Side-chain changes in a nanobody directed at a PilZ domain-containing protein

The site on this PilZ domain-containing protein from Shewanellaceae posed a mixed chemical problem: largely hydrophobic strands lay beside loops bearing acidic, polar and nonpolar side chains. A binder had to cover nonpolar surface without stranding polar groups away from water. All structures and binding outcomes described here were computed rather than measured.

Target sequence: MPTTEKRRSTRIELDYLKVQLEWTDDNGLPRHQIVSCMDISQIGIRFECPFPFSLGSYVCITFNPGTDIAISVTGQVCRCATQALDTFHVALQINLEDAPQDFGEMN

Starting nanobody sequence: QVQLVESGGGSVQAGGSLRLSCAASGTTSSIIAAGWFRQAPGKEREGVAALWWGGEGRYYADSVKGRFTVSLDNAKNTVYLQMNSLKPEDTALYYCAATTRRTLLLLNPNVYDYWGQGTQVTVSA

Structure prediction before any mutation:
Amino acid sequence: MPTTEKRRSTRIELDYLKVQLEWTDDNGLPRHQIVSCMDISQIGIRFECPFPFSLGSYVCITFNPGTDIAISVTGQVCRCATQALDTFHVALQINLEDAPQDFGEMN
Amino acid sequence: QVQLVESGGGSVQAGGSLRLSCAASGTTSSIIAAGWFRQAPGKEREGVAALWWGGEGRYYADSVKGRFTVSLDNAKNTVYLQMNSLKPEDTALYYCAATTRRTLLLLNPNVYDYWGQGTQVTVSA
């Protein structure tokens, strides 16, 4: 008997690794947004956000933004899947093996 | 240089718990990330859990999610691995590792330059 209020906000608390996105939108404007990172692998990063991205777009993603240990990488959108009305799961294709990509040759 | 010393390994029955500790010393202010790795006989070393040193976010291998918790005590420069609901397949030599490299591949042993000697965890059925 489901009479108890469902508090679905607990799913969000479990997936709250916040990261900062930076990109140029389809109108050529610089944009930034804090979103939740879902997973990281050697070939890609997935995140959830409230709007879609065009396939092939370049997105810079920063982990631990605003800290001494911040790390930024740039990837190219290879998948954008609608999950709900204002919820999209976006995958960036990147090579993370030994790779800072987006700061020129940082080393 | 960074030195790492593990402790807390031992034998336990399936369903039991253990807590591993890893004390870091030396130039610990240069550490970017620390993690736990394990190697069973005849297997390759695999990432178990990792965290950024002083940052947010903790990473776990799929096989341990919900059972293991990695944490950092900054005051003691000590990383912990709380292992609950242990299974025989968790039996392995567990290593603490640290890196000063800026990397996102926190469960990949190849990005870690500093390693402890390892501590044995044995889980009996």

Numbering is sequential along each chain rather than by an antibody scheme, and residues belong to the binder unless marked as the target's. Each variant was made from, and compared with, the incumbent, the best design up to that point.

Following R102->G in CDR3, predicted binding was worse than that of the starting design. The arginine had hydrogen-bonded to the backbone of target D68 and A70 and rested against target I71. Glycine has no side chain to do either, and the variant could not be placed reliably.

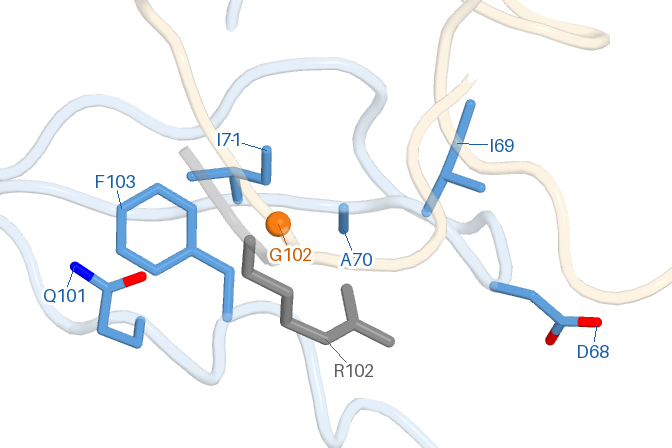
R102->G near target D68, A70 and I71, with the old side chain gray, the new residue orange and target residues blue. Throughout, dashed lines are the polar contacts of just the one model drawn; the text goes by what most predictions agree on, which may be fewer bonds.

The computed effect of L104->I in CDR3 was neutral. Isoleucine kept the hydrophobic contacts with target F63, I71 and V73 and traded target L96 for I40, apparently an even exchange between side chains of equal size. Leucine was retained.

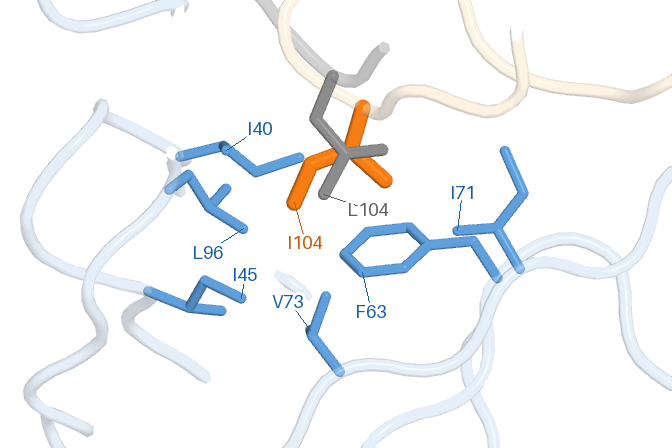
L104->I among target I40, F63, I71, V73 and L96.

Modelled binding after E56->D in CDR2 was on par with the incumbent's. Although the pose moved, both acids only grazed target L17 and N64, suggesting that little depended on their length. The change was not kept.

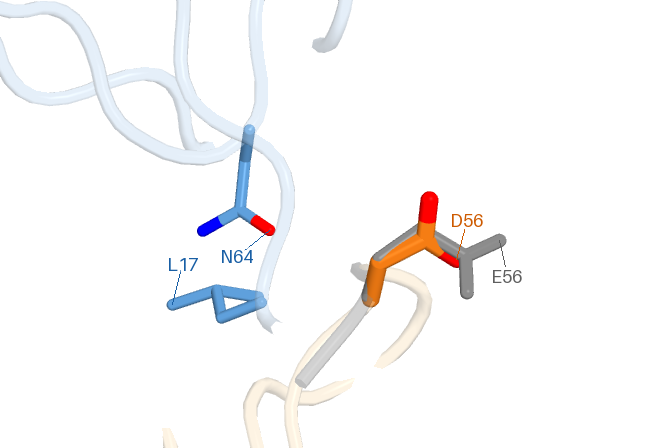
E56->D near target L17 and N64, with the old binder laid onto the new pose.

Following G57->D + V111->I, the target was predicted to be bound far more weakly. G57 in CDR2 had lightly touched target L17, as had V111 in CDR3 target D98, and the variant had no dependable pose. Such marginal contacts did not explain the loss, and neither change was tested alone.

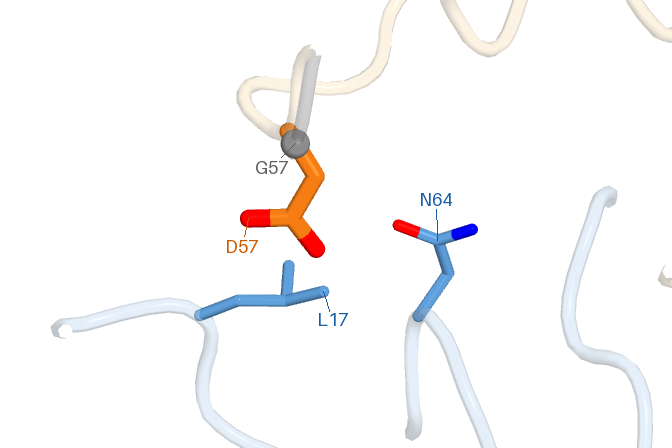
G57->D near target L17 and N64, with the variant laid onto the earlier pose.

Y59->K in CDR2 had a neutral predicted effect and was not adopted. Tyrosine had brushed target L17 and I40, whereas lysine found no lasting partner. In the shifted pose W52 met target L17 and R102 met target I69, perhaps offsetting any small loss.

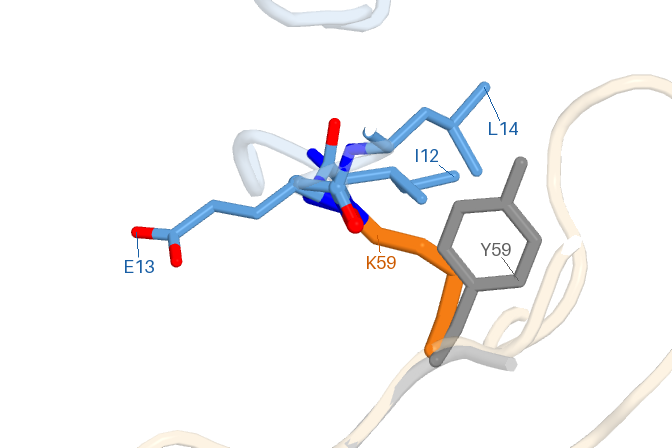
Y59->K near target I12, E13 and L14, with the old binder laid onto the new pose.

Computed binding after W52->R + R102->M was far worse than the incumbent's, with no credible placement. W52 in CDR2 had lain against target N64, I69 and I71, a largely nonpolar patch probably ill suited to a charge. Methionine also cannot donate arginine's hydrogen bonds to the target backbone, so either change could have been responsible.

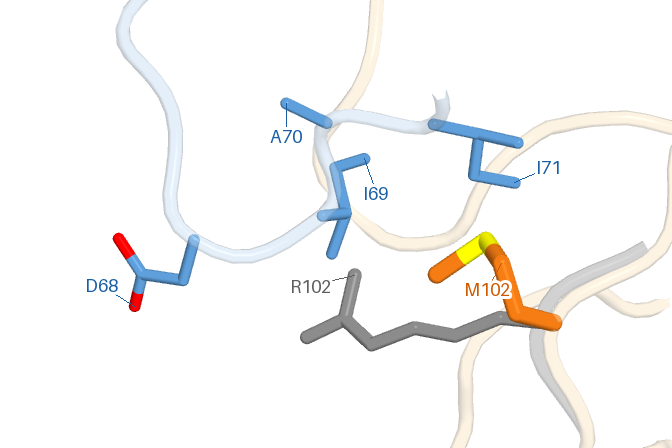
R102->M near target D68, I69, A70 and I71, with the variant laid onto the earlier pose.

Following E56->N + L105->T, expected binding was far weaker and the pose became uncertain. E56 had been peripheral, while L105 in CDR3 had covered target Q42 and L96. Smaller, more polar threonine plausibly gave up that cover, although removal of the charge at position 56 may also have mattered.

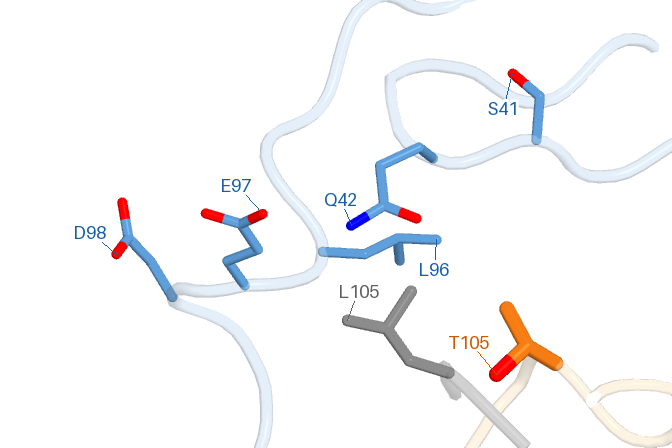
L105->T beside target S41, Q42 and L96.

The modelled effect of Y59->W was neutral. The larger ring turned glancing contacts with target L17 and I40 into close packing as the pose shifted, but the added contact brought no evident benefit. The starting design remained the incumbent.

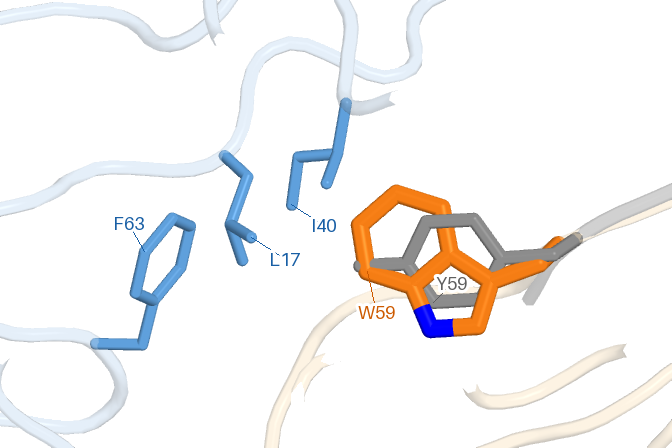
Y59->W beside target L17, I40 and F63.

Predicted binding after I32->Y + N108->L was far better, and this variant became the incumbent. In CDR1, tyrosine preserved the packing against target I69 and added a hydrogen bond to its backbone. In CDR3, leucine settled against target Q42, which asparagine had scarcely reached. R102 also left target I71 to lie against and hydrogen-bond with target I69. Both changes may have contributed.

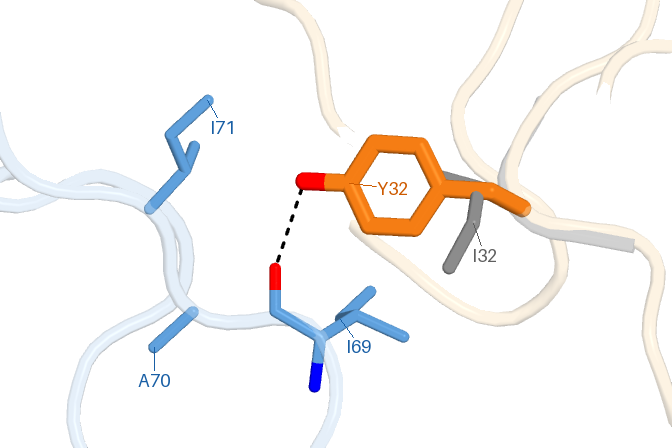
I32->Y near target I69, A70 and I71, with the old binder laid onto the new pose.

Following Y32->L + L107->I, computed binding was worse than the new incumbent's. L32 still touched target I69 but lacked the hydrogen bond, and R102 moved from that residue to target I71 and F103. Position 107 contacted target I12 either way, making the loss of tyrosine the likelier, though unproven, cause.

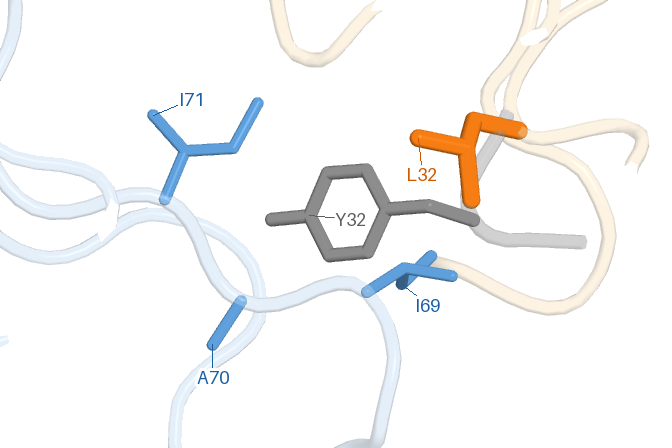
Y32->L beside target I69, A70 and I71.

The predicted effect of Y32->D was strongly negative. Aspartate hardly reached target I69, and both position 32 and R102 lost their hydrogen bonds to its backbone. The pose shifted, and framework K65 lost a salt bridge to target E13. A short, charged side chain apparently could not replace a ring that both packed and donated a hydrogen bond.

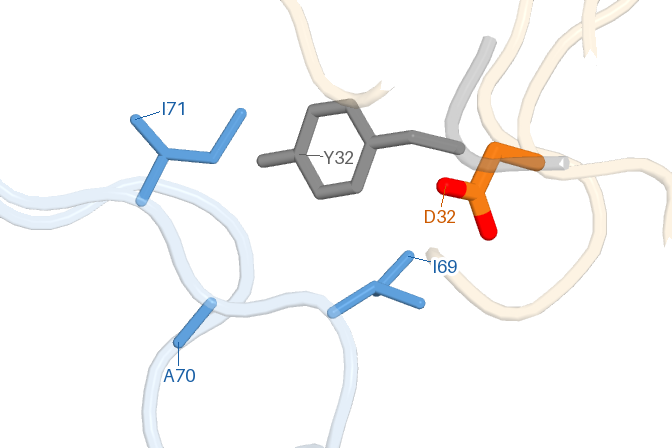
Y32->D beside target I69, A70 and I71.

Modelled binding after T103->Y in CDR3 was far worse than the incumbent's. Threonine had skimmed target I71, whereas tyrosine leaned on target Q101. L105 gained contact with target I40 and S41, but hydrogen bonds from the E56 backbone to target N64 and from R102 to target I69 disappeared. The bulky ring may have disturbed how the loops sat.

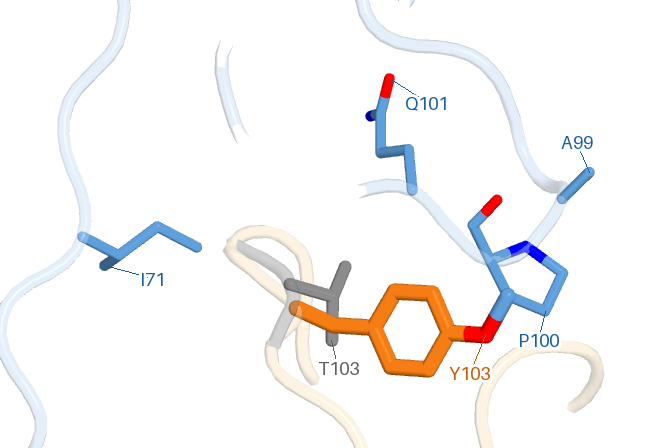
T103->Y near target I71, P100 and Q101.

Following L104->F, the target was predicted to be bound better, and the change was carried forward. Leucine had contacted target I40, F63, I71, V73 and L96. Phenylalanine gave up the last but reached target I45 and I94, probably filling this hydrophobic pocket more completely. In the shifted pose Y59 left target I12 and L14, met target D39 and hydrogen-bonded to the backbone of target I40. The gain came despite E56 losing its bond to target N64 and framework D62 approaching the like-charged target D39.

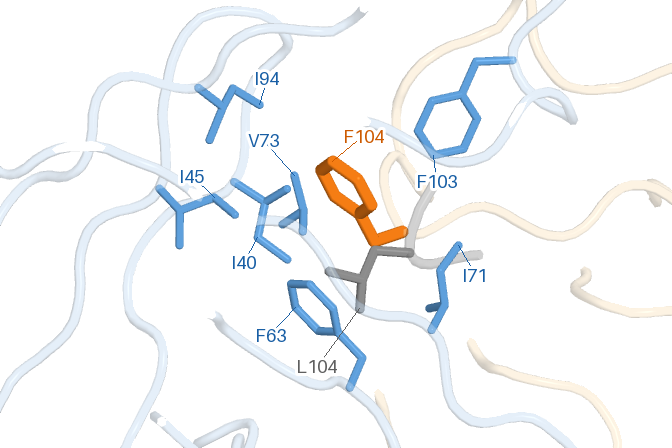
L104->F among target I40, I45, F63, I71, V73 and I94.

The computed effect of Y112->D in CDR3 was strongly negative. Neither residue touched the target consistently, so the contacts offered no explanation. The tyrosine may have supported the conformation of its own loop.

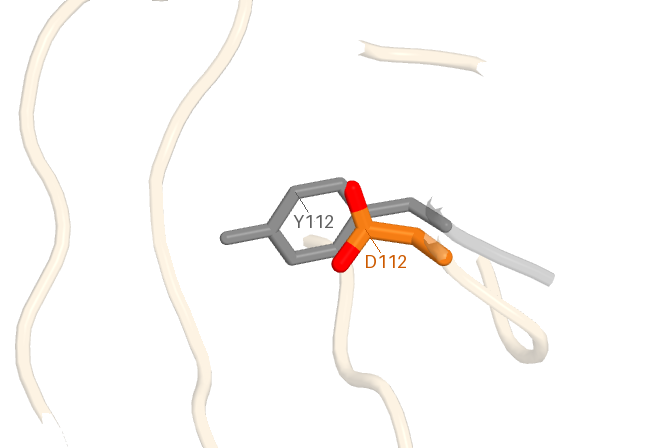
Y112->D, with no target residue close enough to be drawn.

Expected binding after T103->I was worse than the incumbent's. Both side chains only grazed target I71, leaving the loss unexplained by contacts. Together with the tyrosine result, it suggested that threonine's small size or its hydroxyl suited the loop.

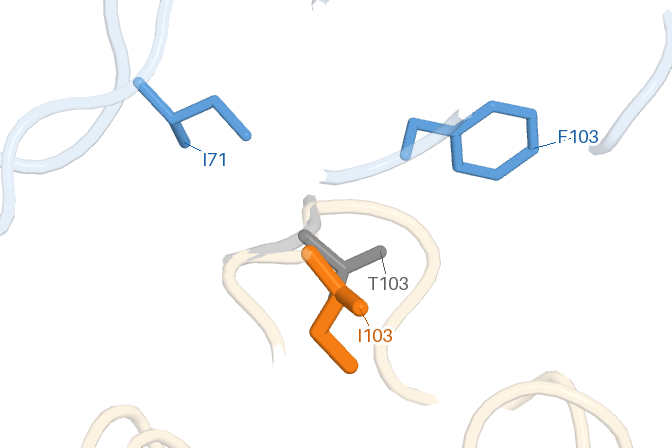
T103->I near target I71 and F103.

Following F104->Y, predicted binding matched that of the incumbent, which kept its phenylalanine. Tyrosine held the same pocket contacts except target I94, so an added hydroxyl seemed tolerable while the aromatic ring remained.

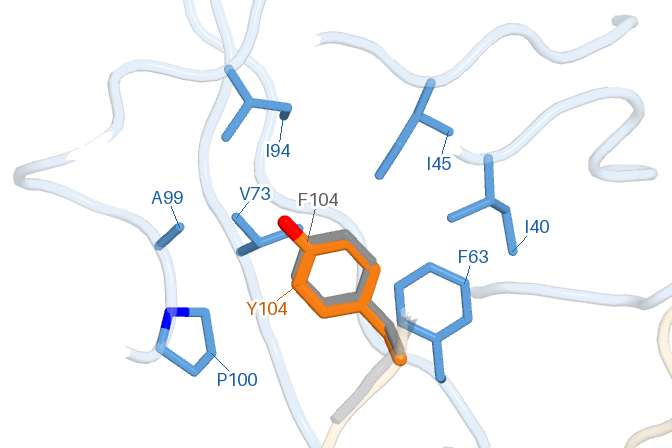
F104->Y among target I40, I45, F63, V73 and I94.

The modelled effect of F104->I was negative. Isoleucine still met target I40, F63, I71 and V73 but fell short of target I45 and I94. This agreed with its earlier equivalence to leucine and implied that the pocket preferred a larger, aromatic side chain.

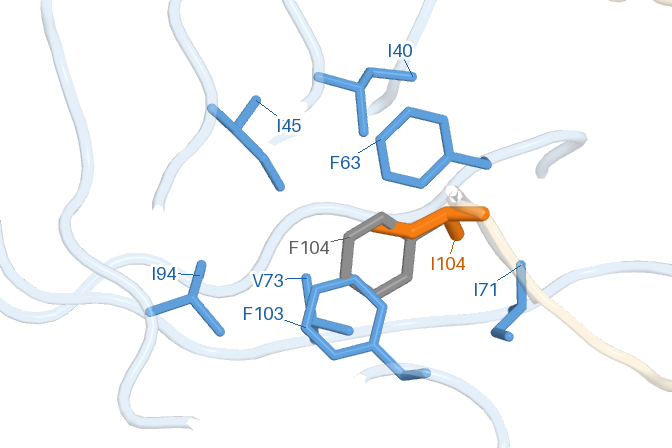
F104->I among target I40, I45, F63, I71, V73 and I94.

Computed binding after N110->H in CDR3 was on par with the incumbent's, and the change was not kept. Asparagine had had no stable target partner, whereas histidine and its neighbour V111 both lay against target F103. That extra contact apparently added little.

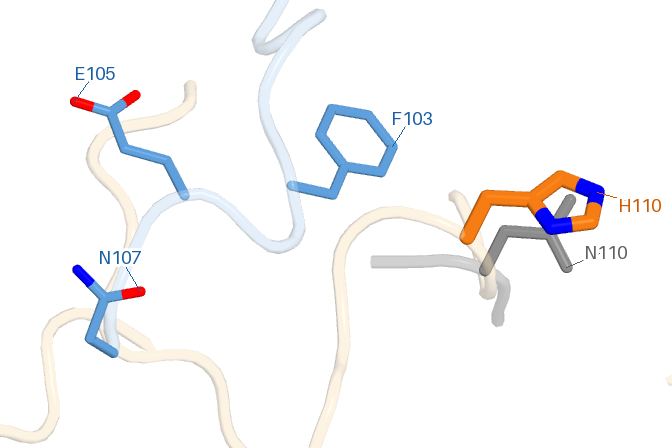
N110->H near target F103, E105 and N107.

The best design overall carried I32->Y + L104->F + N108->L. It was predicted to bind far better than the starting nanobody, and its interface was modelled with confidence.

Final sequence: QVQLVESGGGSVQAGGSLRLSCAASGTTSSIYAAGWFRQAPGKEREGVAALWWGGEGRYYADSVKGRFTVSLDNAKNTVYLQMNSLKPEDTALYYCAATTRRTFLLLLPNVYDYWGQGTQVTVSA

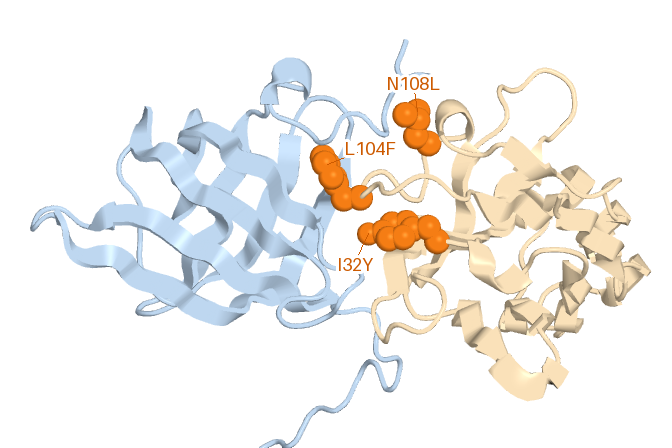
The final complex, with the target pale blue, the binder pale orange and the side chains that differ from the start as orange spheres.

The predictions favored an aromatic residue, phenylalanine or tyrosine, at position 104 in the pocket around target I40, I45, F63, I71 and V73. They also favored long hydrogen-bond donors, Y32 and R102, facing the backbone of target D68 to A70. Large nonpolar side chains completed the interface, with W52 against target L17, F63, N64 and I69, and L105 and L108 against target Q42, although none of these was changed alone. Extra packing at positions 59 and 110 brought no predicted gain. The predictions disfavored aspartate at 32, glycine at 102, aliphatic residues in place of the ring at 104, bulkier replacements for T103 and aspartate in place of Y112, even though T103 and Y112 made little or no contact with the target.